User: The target is an S-protein homolog from Lupinus: MMVGPRSHTLLFPLLLLVSLMGVSGGWWWDDFKYRHVYIKNGLDNGALLTFHCKSENKDDFGIKTLKSGEEFKFQFRPSFFTVTIFRCRFSWLEESHLFDIYDYSRDDLNCHDCYWSIMSDCPCRFDDDSHFYDICTFGYF

The starting binder is a nanobody: QVQLQESGGGLVQAGGSLRLSCAASGSISSNSVMTWYRQAPGKQREWVATMLSDGKKLYASSVEGRFTLSRDNAKNTVYLQMNSLKPEDTAVYYCNLMQDFEVYWGQGTQVTVSS

Predicted complex (target, then binder):
């Protein structure tokens, strides 16, 4: 029996050998607790986007490079005891900007799959209703 | 503190070759990315080529097949071998390093390709 994150009412049978593998958060239900962040290079003029994202909890995804229109995805489980924040430095051409690509307090009620396009003026989030990257109320630091 | 120094620029005839060097004067992290940009007079700076930390190399379509990146880790230096040079390759070439959450630039080296 499994309990989903929201209104699911499930009971807990652990089965057999799968439960004994000490599943290190590999249960299928772990996907209910994961957050996914998608970072797309939305820069004009075909500029190459180079960025580095890390959190205070020692998650560090290394430096990534995206050609125009390419996308990078990462996932994590939010911390129970602290507000999870992933801060990234984005660099293209002569520009270098900081932005918190994920902030639990800002984002968790809005998206568990959070899609971002990095644009020259601001980072924009995907709007499920419009199907465009048009939530552009954010700013680089 | 990392400082970057480009060298190897100069005047060359169309069809010729040059090798640019970007030498770093500080500690280079294993998690770093070094990029070449160029800027022609009156134009915006443009991406040329990138050396990723794992040694993967990326090239702009305008230079692919003509330019080649290489690295000498003992010297903390990345090279840009530029072959089959064209007048439109004339620009100031800049190297750029991203590491440890910081971005560093060199001062640039002039490349002039005469027809």
């Amino acid at each position: 029996m499994m309990v989903g994150p929201r209104s699911h009412t499930l009971l807990f049978p652990l089965l057999l050998l799968v439960s004994l593998m000490g599943v290190s958060g590999g249960w299928w239900w772990d996907d209910f607790k994961y957050r996914h962040v998608y970072i797309k290079n939305g820069l004009d003029n075909g500029a190459l986007l180079t960025f580095h994202c890390k959190s205070e909890n020692k998650d560090d995804f290394g430096i990534k490079t995206l050609k125009s229109g390419e996308e990078f995805k990462f996932q994590f489980r939010p911390s129970f005891f602290t507000v999870t924040i992933f801060r990234c430095r984005f660099s293209w051409l002569e520009e270098s900007h900081l932005f918190d690509i994920y902030d639990y307090s800002r984002d968790d009620l809005n998206c568990h799959d959070c899609y971002w396009s990095i644009m020259s003026d601001c980072p924009c989030r995907f709007d499920d209703d419009s199907h465009f990257y048009d939530i552009c109320t954010f700013g680089y630091f | 503190q990392v400082q970057l120094q480009e060298s190897g620029g100069g005047l060359v005839q169309a069809g010729g070759s040059l090798r640019l060097s970007c030498a770093a004067s500080g500690s280079i992290s294993s998690n770093s990315v070094m990029t070449w940009y160029r800027q022609a007079p009156g134009k915006q700076r443009e991406w040329v080529a990138t050396m990723l930390s794992d040694g993967k190399k990326l090239y702009a379509s305008s230079v692919e097949g003509r330019f080649t990146l290489s690295r000498d880790n003992a010297k903390n230096t990345v090279y840009l071998q530029m072959n089959s040079l064209k007048p439109e390759d004339t620009a100031v070439y800049y190297c750029n390093l991203m590491q440890d959450f910081e971005v560093y630039w060199g001062q640039g080296t002039q490349v002039t390709v005469s027809s």

Where do they meet?

Expert: On the target's strands and neighbouring loops. The binder's CDR3 lies against target His52, Lys54 and Arg89, CDR1 meets the Ile63 loop, and the framework touches Leu48, Leu93 and Glu94. Numbering is sequential along each chain, not an antibody scheme. All structures here are computer models, and all binding effects are predicted from them rather than measured.

User: In CDR3, Phe101 rests against target His52, Lys54, Arg87, Cys88, Arg89 and Leu98. Is proline in place of Phe101 better, worse or a tie?

Expert: Far worse, by prediction. A backbone hydrogen bond to target Arg89 survives, but the ring's packing disappears, and binder Met98 loses target Phe51 and His52. Proline probably covers too little of these strands, despite new contacts between binder Asp100 and target His52.

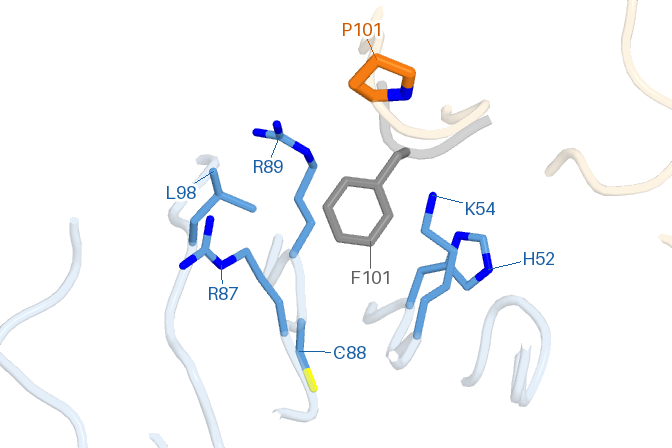
Proline (orange) in place of Phe101 (gray), with target residues including His52, Lys54 and Arg89 in blue. Only one of the repeated predictions is pictured each time, with dashes for its possible hydrogen bonds; some don't hold up in repeat predictions, and the text doesn't count them.

User: CDR1's Asn31 touches target Gly62 and hydrogen-bonds to Ile63's backbone, while CDR3's Val103 grazes Arg89, Ser91 and Ser96. Is proline in place of Asn31, with alanine in place of Val103, an upgrade?

Expert: No, it's a large predicted downgrade. The model cannot place the binder reliably, and this variant alone cannot show which substitution is responsible.

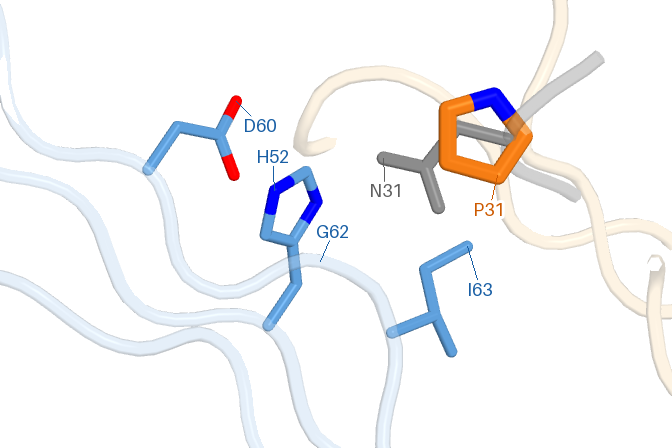
Proline in place of Asn31, with target Asp60, Gly62 and Ile63.

User: Would I regret ordering leucine in place of Asn31, at that same loop?

Expert: Probably; predicted binding gets worse. Leucine only brushes target Ile63. Its side chain cannot hydrogen-bond, so the lost bond is a likely cause.

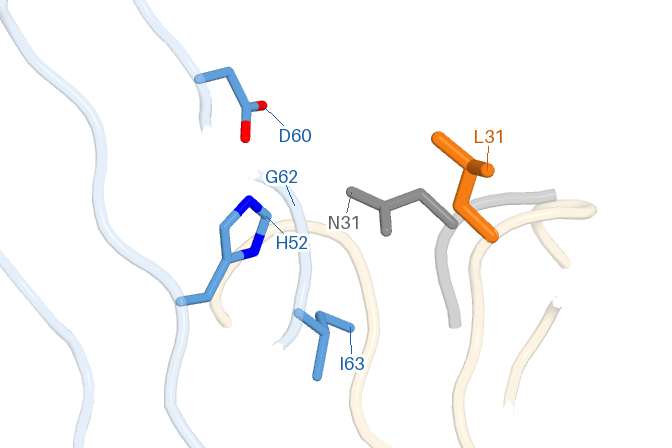
Leucine in place of Asn31, with target Gly62 and Ile63.

User: How would you tag alanine in place of Val103 alone, given valine's light contacts?

Expert: Far worse in the prediction, with no dependable binding position. This substitution could therefore account for the earlier pair's result. Valine's contacts don't explain so large a loss; perhaps its branched side chain supports CDR3's shape.

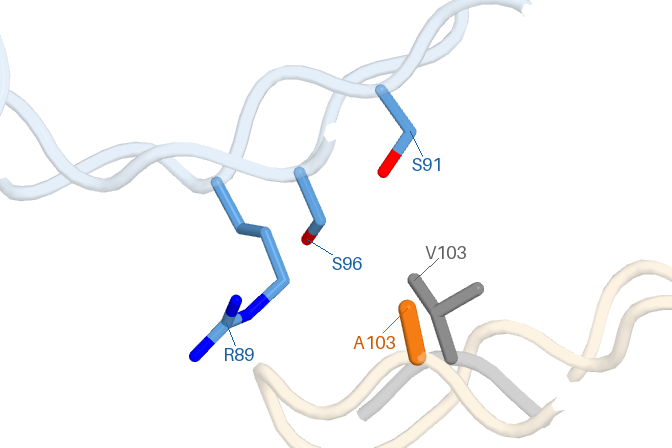
Alanine in place of Val103, with target Arg89, Ser91 and Ser96.

User: CDR2's Leu52 just reaches target Thr65. Is phenylalanine in place of Leu52, plus proline in place of Asn31, an upgrade?

Expert: No, it's a predicted sideways move, so the starting design remains the incumbent. Pro31 leans on target Ile63 without the hydrogen bond, and Phe52 settles against Thr65. Added packing may offset the lost bond, though the effects aren't separated.

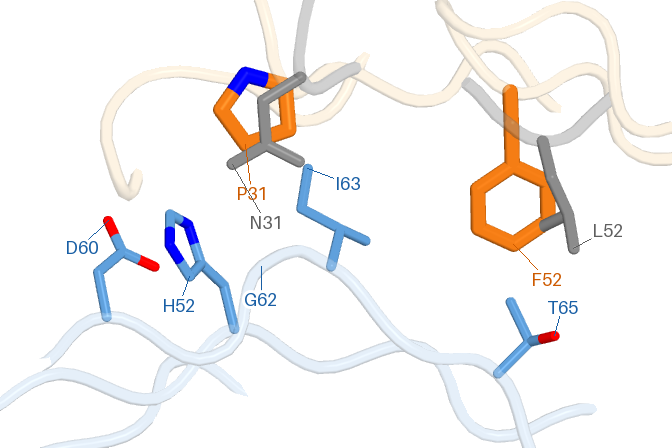
Proline in place of Asn31 and phenylalanine in place of Leu52, with target Ile63 and Thr65.

User: Would I regret aspartate in place of both Phe101 and Val103, which share target Arg89 as a neighbour?

Expert: Probably; computed binding gets much worse, and no trustworthy arrangement emerges. Nearby positive charges apparently cannot compensate for replacing two hydrophobic side chains with short acids, which are costly to bury.

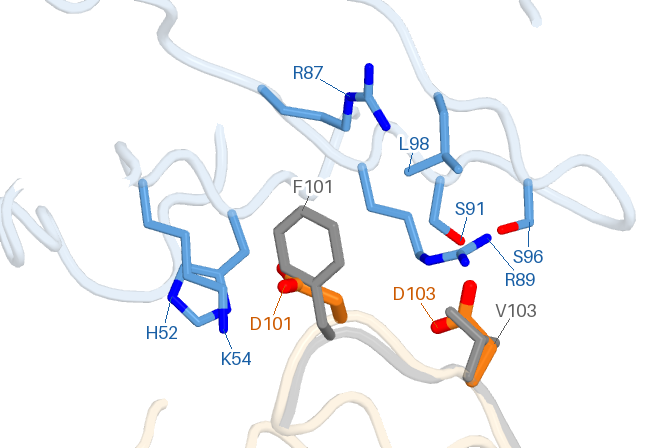
Aspartate in place of Phe101 and Val103, laid onto the earlier design's pose, with target Lys54, Arg87 and Arg89.

User: Tag aspartate in place of Asn31, the hydrogen-bond partner of target Ile63: better, worse or tie?

Expert: Better, by prediction, and it becomes the incumbent. Aspartate has asparagine's shape and keeps both that bond and the contact with target Gly62. The contacts don't explain the gain, especially as the new charge sits near the target's similarly negative Asp60.

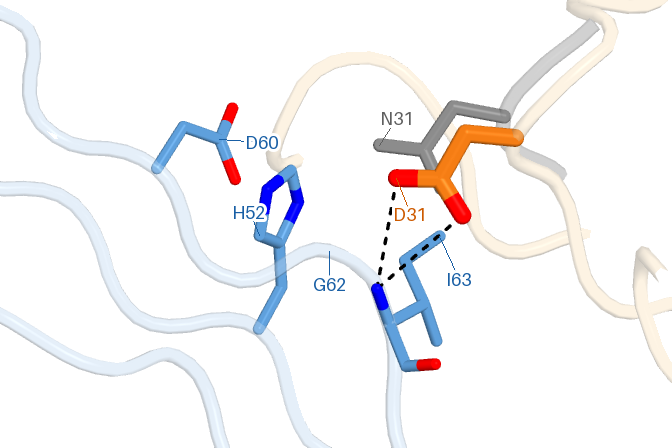
Aspartate in place of Asn31, with target Asp60, Gly62 and Ile63.

User: Is glutamine in place of Phe101, whose ring spans the target's His52 and Arg89 strands, an upgrade over that incumbent?

Expert: Yes, it's a predicted upgrade, and it carries forward. Gln101 lies against target His52, Lys54 and Arg89. Its backbone hydrogen-bonds to His52 and Arg89, and its side chain to the backbones of His52 and Arg87. Binder Asp100 also gains a salt bridge to target Lys54. Satisfying these polar groups seems to outweigh the ring's broader coverage.

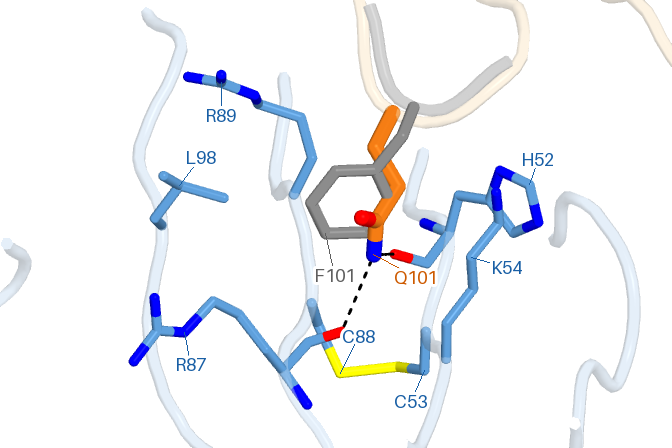
Glutamine in place of Phe101, with target His52, Lys54, Arg87 and Arg89.

User: CDR1's Val33 sits against target Ile63. Would I regret tryptophan in place of Val33?

Expert: Probably; modelled binding falls sharply, and the binder's placement becomes uncertain. The double ring may be too bulky for the space valine occupies.

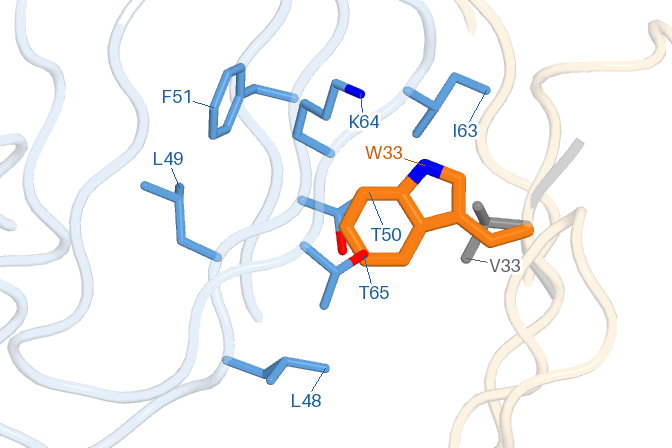
Tryptophan in place of Val33, laid onto the earlier design's pose, with target Thr50, Ile63 and Thr65.

User: Binder Asp31 bonds to target Ile63, and Gln101 to His52, Arg87 and Arg89. How would you tag isoleucine in place of Asp31 with phenylalanine in place of Gln101?

Expert: Far worse, as computed. Ile31 hardly reaches target Ile63. Phe101 recovers its packing, but glutamine's extra hydrogen bonds go, as does binder Asp100's salt bridge. Polar losses at both positions plausibly contribute.

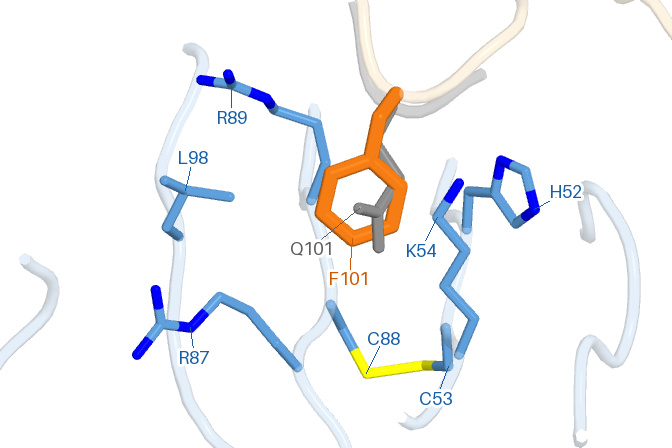
Phenylalanine in place of Gln101, with target His52, Lys54 and Arg89.

User: CDR3's Met98 contacts target Thr50, Phe51 and Ile63, while Val103 still skims the target around Ser91. Is histidine in place of Met98, with phenylalanine in place of Val103, an upgrade?

Expert: No, it's a steep predicted downgrade, leaving no reliable complex to inspect. Histidine may be too polar, or phenylalanine too large. Every variant altering Val103 so far fares badly, but this pair isolates neither change.

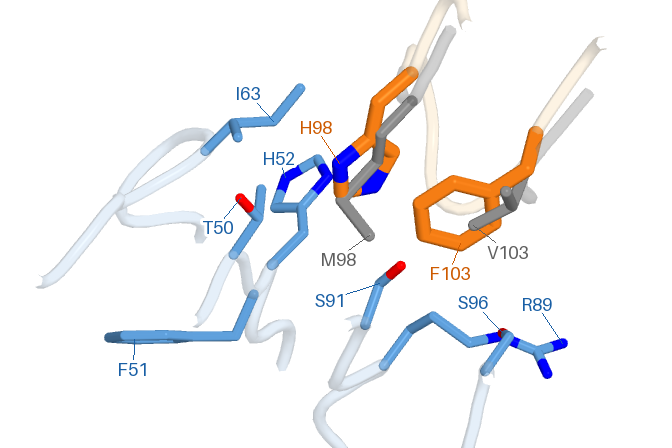
Histidine in place of Met98 and phenylalanine in place of Val103, with target Thr50, Ile63 and Ser91.

User: CDR1's Ser32 brushes target Ile63, and Gln101 bridges two target strands. Would I regret alanine in place of Ser32 with arginine in place of Gln101?

Expert: Probably; binding is expected to weaken. Arginine keeps most of glutamine's contacts but lacks the side-chain bond to target His52's backbone. Binder Asp31 also loses its hold on target Ile63. Either loss could matter, and either substitution could be responsible.

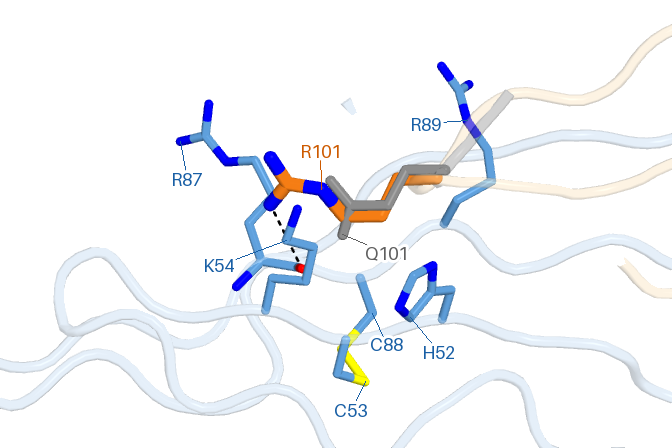
Arginine in place of Gln101, with target His52, Arg87 and Arg89.

User: CDR1's Ser29 has no lasting target contact, whereas Met98 meets target Thr50, Phe51 and Ile63. Is leucine in place of Ser29, with phenylalanine in place of Met98, better, worse or a tie?

Expert: Better in the prediction, and both join the incumbent. Phe98 keeps methionine's partners and adds target His52, Arg89 and Ser91, while Leu29 finds no consistent partner. The ring plausibly fills this patch more fully, although no variant separates the two substitutions.

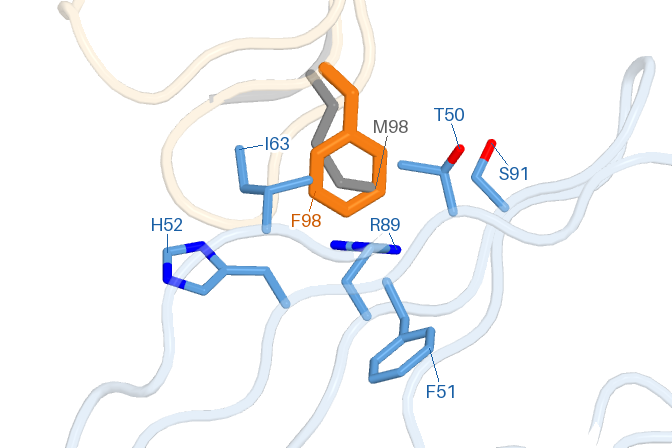
Phenylalanine in place of Met98, with target Thr50, His52, Ile63 and Arg89.

User: Is tyrosine in place of Gln101, with its bonds to target His52, Arg87 and Arg89, an upgrade?

Expert: No, it's a predicted downgrade. Tyrosine retains the bonds to target Arg87 and Arg89, but loses those to His52 and the packing against Arg89. Its rigid ring probably cannot link both strands as glutamine's flexible amide does.

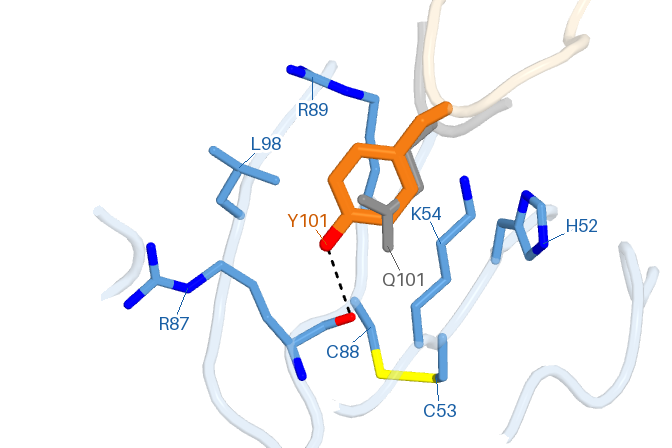
Tyrosine in place of Gln101, with target His52, Arg87 and Arg89.

User: Binder Val33 now touches target Thr50 and Ile63. Would I regret ordering leucine in place of Val33?

Expert: Probably; predicted binding gets much worse. Leucine keeps target Ile63 but loses Thr50. Since both side chains are hydrophobic, the difference likely lies in valine's compact shape.

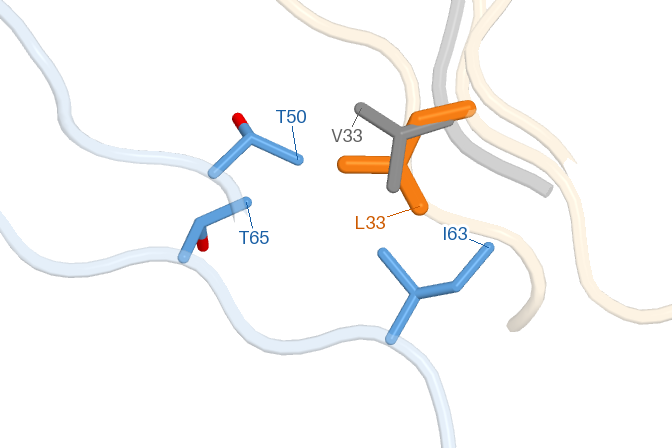
Leucine in place of Val33, with target Thr50, Ile63 and Thr65.

User: How would you tag proline in place of Val33, against those same neighbours?

Expert: Far worse, as modelled. Proline touches only target Ile63, and binder Asp31 loses its bond and packing there, although binder Glu102 gains a salt bridge to target Arg89. Proline's constrained backbone may distort CDR1, suggesting that small size alone is insufficient.

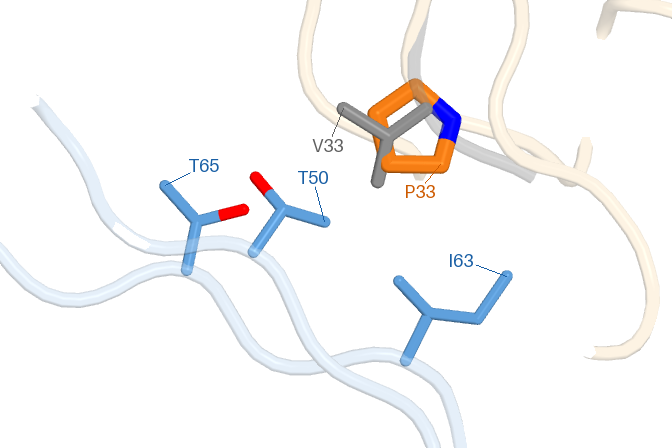
Proline in place of Val33, with target Thr50, Ile63 and Thr65.

User: Which design comes out best overall?

Expert: The one carrying Leu29, Asp31, Phe98 and Gln101. It is predicted to bind far better than the start, with a confidently modelled interface.

Its sequence is: QVQLQESGGGLVQAGGSLRLSCAASGSILSDSVMTWYRQAPGKQREWVATMLSDGKKLYASSVEGRFTLSRDNAKNTVYLQMNSLKPEDTAVYYCNLFQDQEVYWGQGTQVTVSS

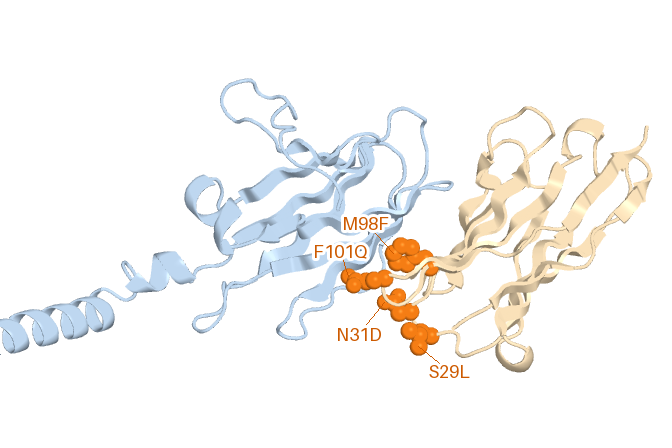
The final complex, with the target pale blue, the binder pale orange and side chains differing from the start as orange spheres.

User: What does this target want from a binder?

Expert: The predictions favor hydrogen bonds to the target's backbone alongside closely fitted packing. In CDR3, that means glutamine at 101 linking the target's His52 and Arg87 strands, aspartate at 100 pairing with Lys54, and phenylalanine at 98 covering the patch around Thr50, though its gain is seen only with binder Leu29.

In CDR1, they favor a short hydrogen-bonding side chain at 31, preferably aspartate, and compact valine at 33, both against target Ile63. The framework contacts persist but are not varied: binder Tyr37 and Trp105 on target Leu93, Trp47 on Leu48, and Arg45 paired with Glu94.

They argue against larger residues or proline at 33, leucine at 31, and proline or aromatic rings instead of glutamine at 101. They also favor keeping valine at 103, however slight its contacts look.